# Minibinder variants against a Phycisphaerae tRNA-specific adenosine deaminase

The target is tRNA-specific adenosine deaminase from Phycisphaerae.

Target sequence: MTNTATDTDRTMMQRALKLATDAGASGEVPVGAVVYETASGIVLGEGVNRREIDRDPAAHAEFIAIQQACRSIGDWRLNHCSLAVTLEPCPMCAGLIVNARIGRVVYGCDDPKAGACRSLFGLTTDPRLNHRVELIPGVLAEPAAELLRAFFKDRRQRSADRPRPPTDHPPE

Starting binder: GRGLTAEEYKKLFEKQKKVFFRMMEDHLKEIESEEERERERRKWELTFEIGKKIYLNILKEIQEEERQ

A model of the two together, with the target as the first chain:
Amino acid sequence: MTNTATDTDRTMMQRALKLATDAGASGEVPVGAVVYETASGIVLGEGVNRREIDRDPAAHAEFIAIQQACRSIGDWRLNHCSLAVTLEPCPMCAGLIVNARIGRVVYGCDDPKAGACRSLFGLTTDPRLNHRVELIPGVLAEPAAELLRAFFKDRRQRSADRPRPPTDHPPE
Amino acid sequence: GRGLTAEEYKKLFEKQKKVFFRMMEDHLKEIESEEERERERRKWELTFEIGKKIYLNILKEIQEEERQ
């Protein structure tokens, strides 16, 4: 059964999109994430992609937001929290989401190349794992996808003008 | 969709605050030890203060956008 986004979920996705836009302006893949307490909506963590700035392949928006939220509540468990993220989590972040016991994941656009919630894998709802996540996909999906497409289109144009730097390819 | 106005966001936060502290009191009822209850209360209150700081930063960003 597909769950419906609340007004709070949509507000948090809009915040995540703003964060993603700022990350894109800084040269990072434009992904933003917000962790909030589900019932109240209090924001406990925010993250943007920082892979380039930190030179860290794990510095994904979700990862950073989850770490901040855990520090905010003083616990590694986020059972009563939701994660809003502009792009479907990859396998690394999906595993972290399960380990952190996050209750709900609200996400924007699918990632057909690396998405681990439903596109390539279903890690967050796999009954063999010890925690399952409520998924609310497709919230503000079109703006999220457009932000990524614009970022990678601009990056390809810059690469066509000079030798391609060692960097990842865009998702499709 | 457009985001909330500053006034709408303030109203939302006040509702979120009420729910948060209601949840805190409900959680504290399940703790039998008075010493543990007060330690847990302090943790929740500190968590809220961090969330409030994030809220204030977001509100400031919204207000700046409205002036443009």
């Amino acid at each position: 059964m597909t769950n419906t986004a609340t007004d709070t979920d949509r507000t948090m996705m809009q915040r995540a999109l703003k964060l993603a836009t700022d990350a894109g302006a800084s040269g990072e893949v434009p992904v933003g994430a917000v962790v909030y307490e589900t019932a109240s909506g209090i924001v406990l963590g925010e993250g943007v992609n920082r892979r380039e700035i930190d030179r860290d392949p794990a510095a994904h928006a979700e990862f950073i937001a989850i770490q901040q939220a855990c520090r905010s509540i003083g616990d590694w468990r986020l059972n009563h929290c939701s994660l809003a993220v502009t792009l479907e989590p990859c396998p690394m972040c999906a595993g972290l989401i399960v380990n952190a016991r996050i209750g709900r994941v609200v996400y924007g656009c699918d990632d057909p190349k690396a998405g681990a919630c439903r596109s390539l894998f279903g890690l967050t709802t796999d009954p063999r794992l010890n925690h399952r996540v409520e998924l609310i996909p497709g919230v503000l999906a079109e703006p999220a996808a457009e932000l990524l497409r614009a970022f990678f289109k601009d990056r390809r144009q810059r690469s066509a003008d000079r030798p391609r730097p060692p960097t990842d390819h865009p998702p499709e | 969709g457009r985001g909330l106005t500053a006034e709408e966001y303030k109203k939302l936060f006040e509702k979120q605050k009420k729910v948060f502290f209601r949840m805190m009191e409900d959680h504290l009822k399940e703790i039998e030890s008075e010493e543990e209850r007060e330690r847990e209360r302090r943790k929740w209150e500190l968590t809220f203060e961090i969330g409030k700081k994030i809220y204030l930063n977001i509100l400031k960003e919204i207000q700046e956008e409205e002036r443009q």

All structures and binding outcomes here are computed, not measured in a laboratory.

## Phe48Pro

Computationally, the binder carrying Phe48Pro in helix 2 binds less favorably than the starting design. Neither has a reliably modelled position on the target, so contacts cannot explain the result. Proline lacks a backbone amide hydrogen and may disrupt the helix.

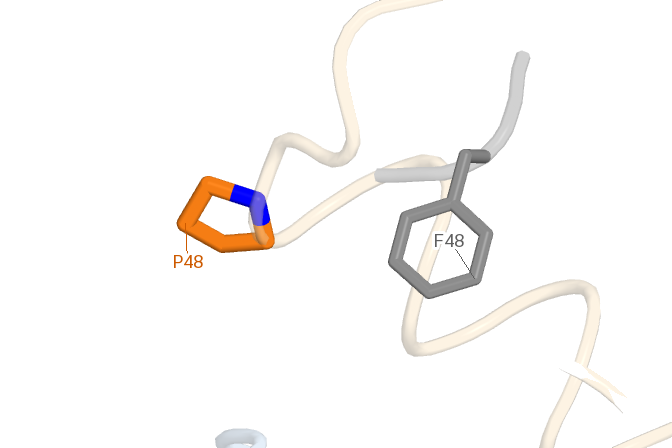
Phe48Pro, with the old binder overlaid on the new pose, the old side chain gray and the new orange; target residues, blue elsewhere, are too distant to draw. Here and below, any dashes link polar atoms that lie close in one sampled model; the description keeps to bonds found in a majority of the models.

## Leu12Gly and Ile54Val

With Leu12Gly in helix 1 and Ile54Val in helix 2, predicted recognition of the target is poorer than in the starting design. Placement remains uncertain. Both mutations remove nonpolar surface, and glycine tends to loosen helices, so either could be responsible.

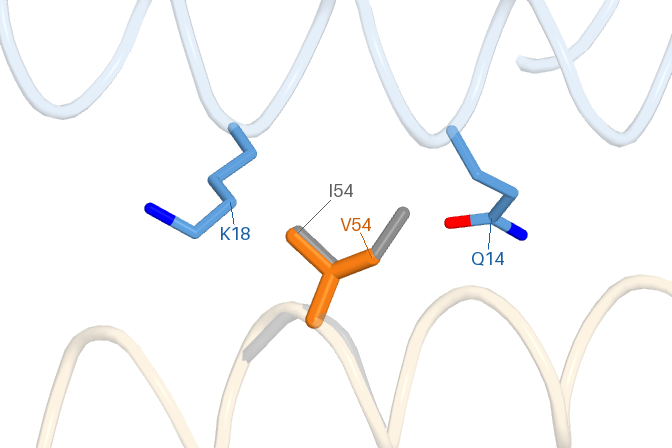
Ile54Val with target Gln14 and Lys18, the old binder overlaid on the new pose.

## Gln16Asn

Following Gln16Asn in helix 1, the complex is predicted to be less stable. There are no dependable contacts to compare, though asparagine holds its amide on a shorter side chain and generally suits helices less well.

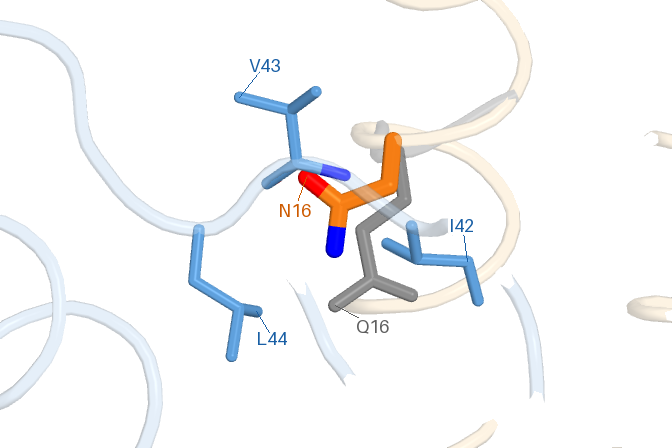
Gln16Asn in overlaid binders, with target Ile42, Val43 and Leu44.

## Gln16Thr and Gly51Tyr

The candidate carrying Gln16Thr and Gly51Tyr is computed to bind less favorably than the starting design. It puts a branched side chain in helix 1 and a large ring in helix 2. Its orientation is unresolved, and the two effects cannot be separated.

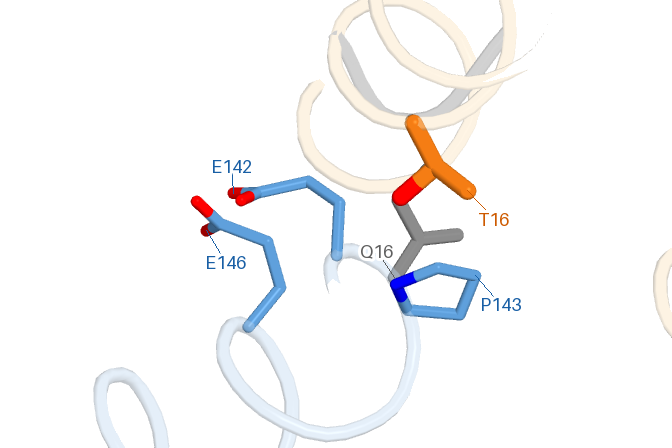
Gln16Thr in overlaid binders, with target Glu142, Pro143 and Glu146.

## Thr47His

In the Thr47His variant, modelled recognition is poorer than in the starting design. An imidazole ring replaces a small hydroxyl-bearing side chain in helix 2, but the structures are too uncertain to show why that costs anything.

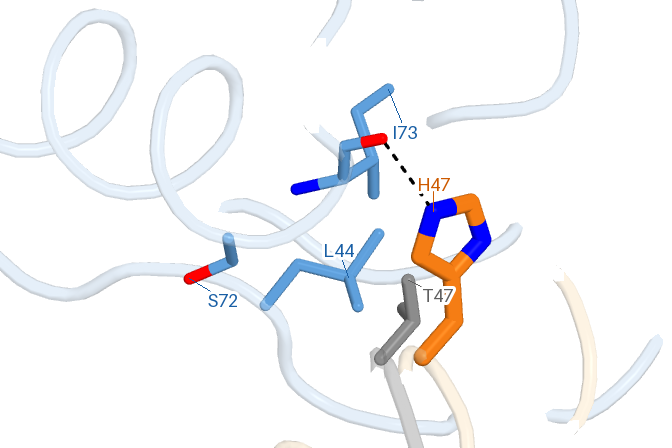
Thr47His with target Leu44, Ser72 and Ile73.

## Glu65Tyr

After Glu65Tyr, the complex is expected to be less stable. The mutation trades a negative charge near the end of helix 2 for an aromatic ring. No trustworthy contacts account for the decline.

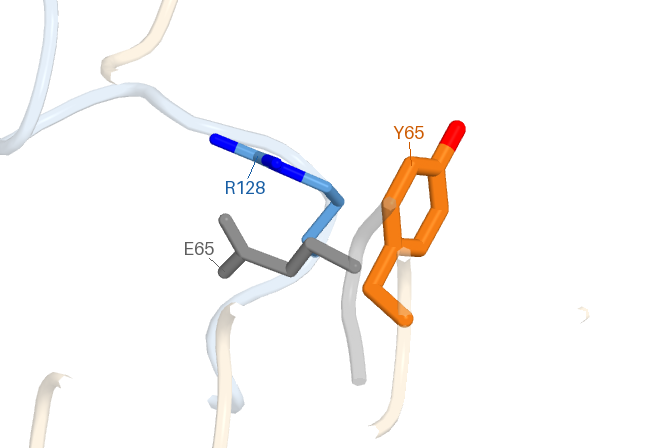
Glu65Tyr in overlaid binders, with target Arg128.

## Phe20Met and Ile54Val

Computed binding with Phe20Met and Ile54Val compares unfavorably with the starting design. Helix 1 loses a ring and helix 2 loses a little bulk, with placement still unsettled. Ile54Val again comes paired, leaving its own effect unknown.

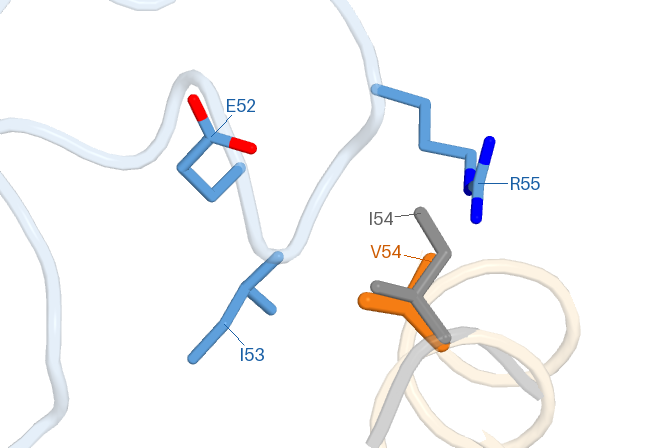
Ile54Val in overlaid binders, with target Glu52, Ile53 and Arg55.

## Gln16Phe

The Gln16Phe candidate is predicted to recognize the target less well than the starting design. It offers no reliable contacts. Since both a shorter amide and a large nonpolar ring fare worse, glutamine's combination of reach and polarity may matter.

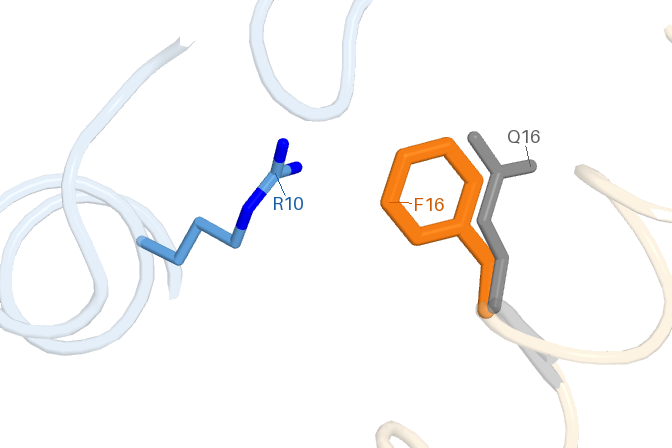
Gln16Phe in overlaid binders, with target Arg10.

## Phe20Ser

Following Phe20Ser, the modelled complex is less stable. Losing a broad nonpolar surface from helix 1 is a plausible cause, although the geometry is too doubtful to confirm it. The starting sequence remains the best design so far.

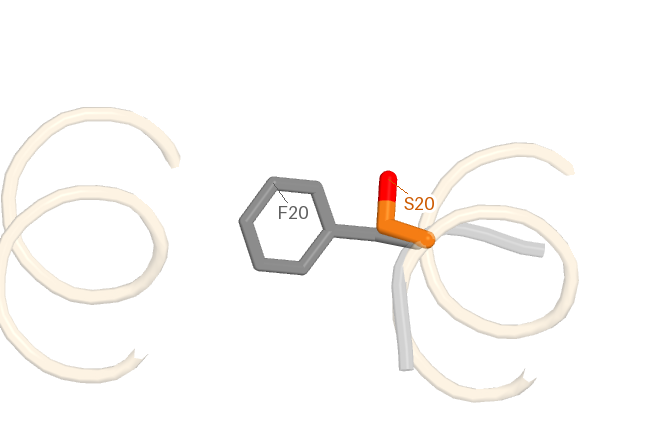
Phe20Ser in overlaid binders, with no target residue near enough to draw.

## Ile50Asn

Computationally, the binder carrying Ile50Asn binds far more favorably than the starting design. It now takes a well-defined position, with Asn50 in helix 2 resting against target Ser72 and hydrogen bonding to its backbone. Isoleucine's side chain cannot make that bond, which plausibly helps anchor the binder. Ile50Asn is carried forward.

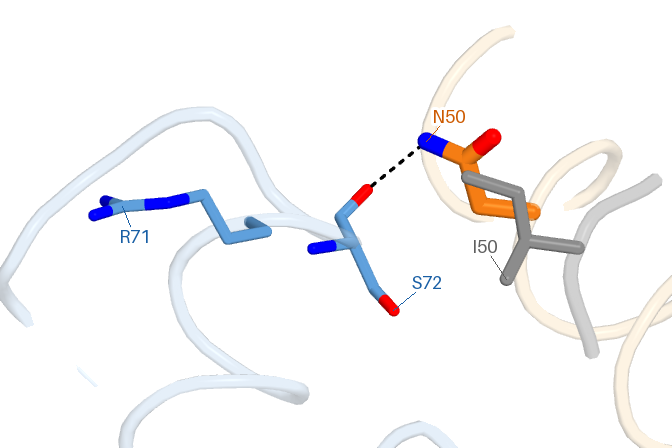
Ile50Asn with target Arg71 and Ser72.

## Lys17Asp

In the Lys17Asp variant, predicted recognition is far poorer than in the best design so far. Binder Lys17, in helix 1, only grazes target Ile42, yet its replacement leaves the binder's placement uncertain. That marginal contact explains little; charge reversal or aspartate's low helix propensity may be the cause.

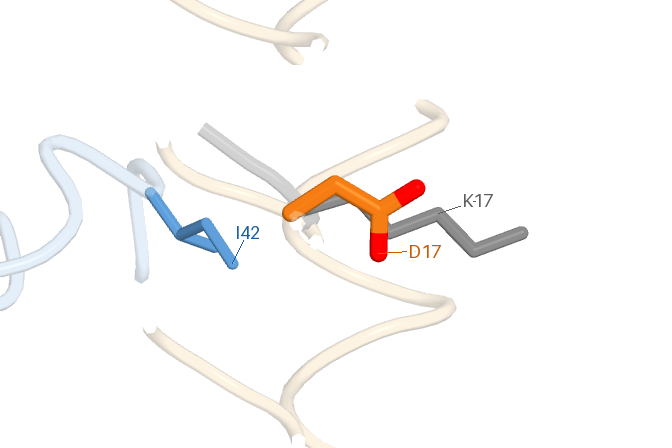
Lys17Asp with target Ile42.

## Arg2Leu

Following Arg2Leu, the complex is predicted to be more stable. In the binder's N-terminal loop, Arg2 merely brushes target Gln14, whereas Leu2 lies against Thr11 and Arg15 on a target helix. Leucine probably suits the nonpolar parts of those side chains, and it removes a positive charge near target Arg15. Arg2Leu is kept alongside Ile50Asn.

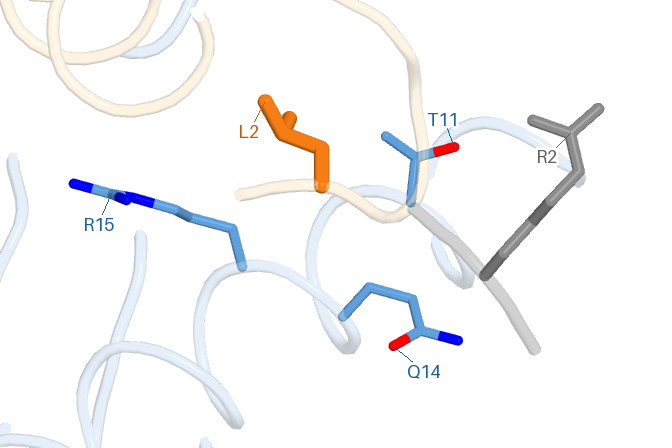
Arg2Leu in overlaid binders, with target Thr11, Gln14 and Arg15.

## Lys43Gly

The candidate carrying Lys43Gly is computed to bind far less favorably than the best design so far. Binder Lys43 forms a salt bridge from helix 2 to Asp75 in a target loop; with glycine, no dependable arrangement emerges. Both the lost charge pair and a more flexible helix could contribute.

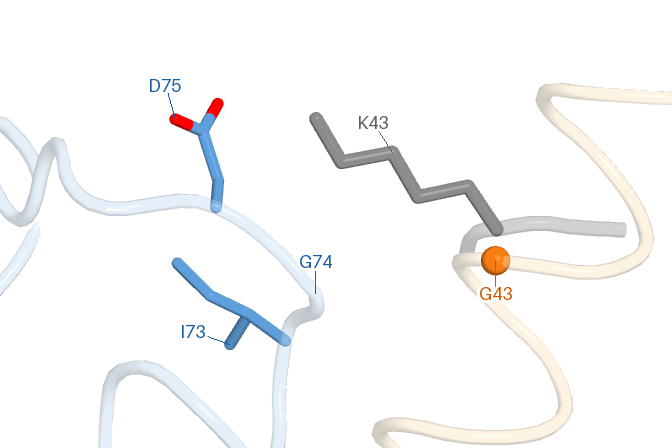
Lys43Gly with target Ile73, Gly74 and Asp75.

## Leu2Tyr and Met23Tyr

With Leu2Tyr and Met23Tyr, modelled recognition falls far below that of the best design so far. Binder Tyr2 retains leucine's contacts with target Thr11 and Arg15. In helix 1, Met23 meets target Glu37 and Ala39, while Tyr23 keeps only Ala39, which binder Val19 now also contacts. Losing the Glu37 contact may matter, but these modest changes hardly explain so large a drop, and neither mutation is isolated.

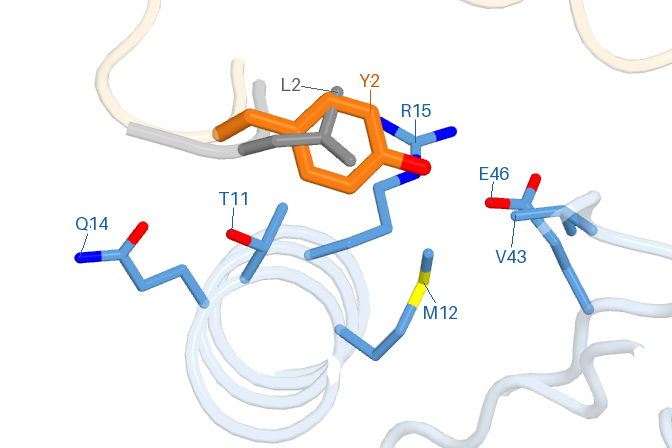
Leu2Tyr with target residues including Thr11, Met12, Gln14 and Arg15.

## Gly51Phe

After Gly51Phe, the complex is expected to be far less stable. Binder Gly51 lightly touches target Ile42, Val43 and Leu44, and with phenylalanine the binder has no clear placement. Helix 2 probably passes too close to the target here to admit a ring, consistent with the earlier candidate containing Gly51Tyr.

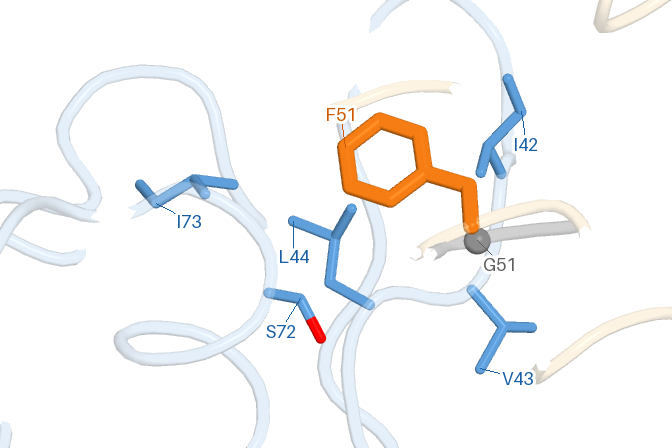
Gly51Phe with target Ile42, Val43, Leu44, Ser72 and Ile73.

## Phe20Tyr and Met23Arg

Computed binding with Phe20Tyr and Met23Arg compares favorably with the best design so far. In helix 1, Tyr20 preserves phenylalanine's packing against target Ile42. Binder Arg23 keeps methionine's contact with target Ala39 and turns simple packing against target Glu37 into a salt bridge. That charge pairing is a plausible source of the gain, though neither mutation is tested alone. Both are carried forward.

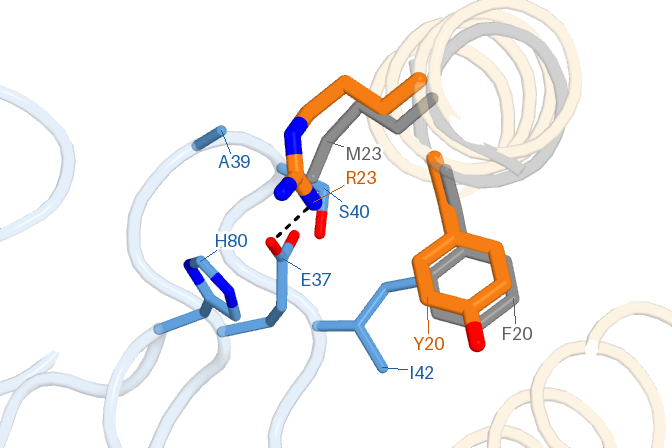
Met23Arg and Phe20Tyr with target Glu37, Ala39, Ser40, Ile42 and His80.

## Leu46Ser and Asn50Tyr

In the candidate with Leu46Ser and Asn50Tyr, predicted recognition is far poorer than in the best design so far. Beforehand, binder Leu46 just reaches target Ser72 and binder Asn50 hydrogen bonds to that residue's backbone; afterward, placement is unreliable. Tyrosine may be too large to reproduce the bond, although serine could also weaken helix 2. Neither mutation is kept.

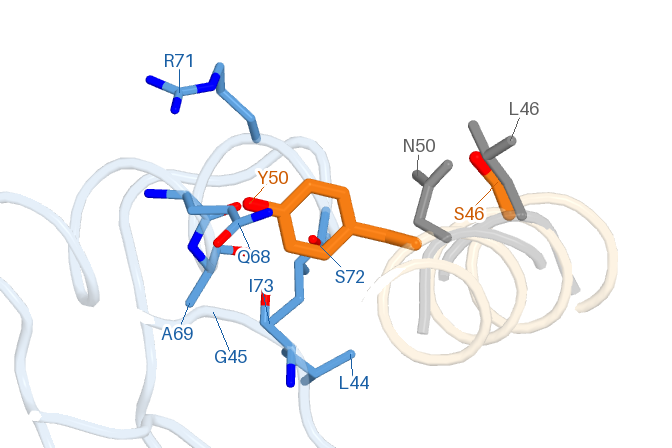
Asn50Tyr and Leu46Ser overlaid on the earlier design's pose, with target residues including Gln68, Arg71, Ser72 and Ile73.

## Arg2Leu, Phe20Tyr, Met23Arg and Ile50Asn together

The best design overall carries these four mutations. It is predicted to bind far more favorably than the starting design, with a confidently modelled interface.

Final binder: GLGLTAEEYKKLFEKQKKVYFRRMEDHLKEIESEEERERERRKWELTFENGKKIYLNILKEIQEEERQ

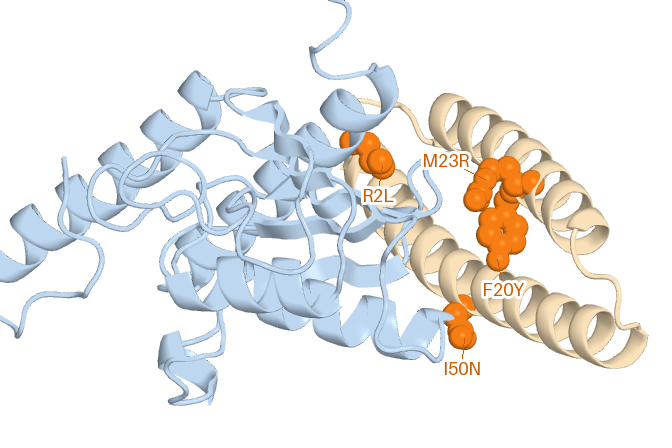
The whole final complex, with the target pale blue, the binder pale orange and side chains that differ from the start as orange spheres.

## What the predictions favor

The predictions favor packing from both binder helices around target Ile42, Val43 and Leu44. Aromatic binder residues Tyr20 and Phe48 cover target Ile42. Compact binder Thr47 meets target Leu44 and Ile73, while nonpolar binder Ile54 meets target Val43, Leu44 and Glu46. Other aliphatic binder side chains extend the interface: Val19 against target Ser40, Ile58 against target Arg15 and Glu46, and Leu2 against target Thr11 and Arg15.

They also favor amides that reach the target's backbone. Binder Asn50 bonds to target Ser72 and accompanies the largest predicted gain. Binder Gln16 bonds to target Gly41 while lying along that loop, which may explain why every candidate replacing it fares worse.

Complementary charges complete the modelled interface. Binder Arg23 and Lys43 pair with target Glu37 and Asp75, respectively, and binder Glu61 and Glu65 with target Arg15 and Lys18.

On the binder, the predictions argue against bulk at position 51, large or nonpolar side chains at 50, histidine at 47, aspartate at 17, and losing the ring at 20 or the charge at 65. They likewise disfavor helix-disrupting residues at contact positions, such as glycine at 43 and proline at 48.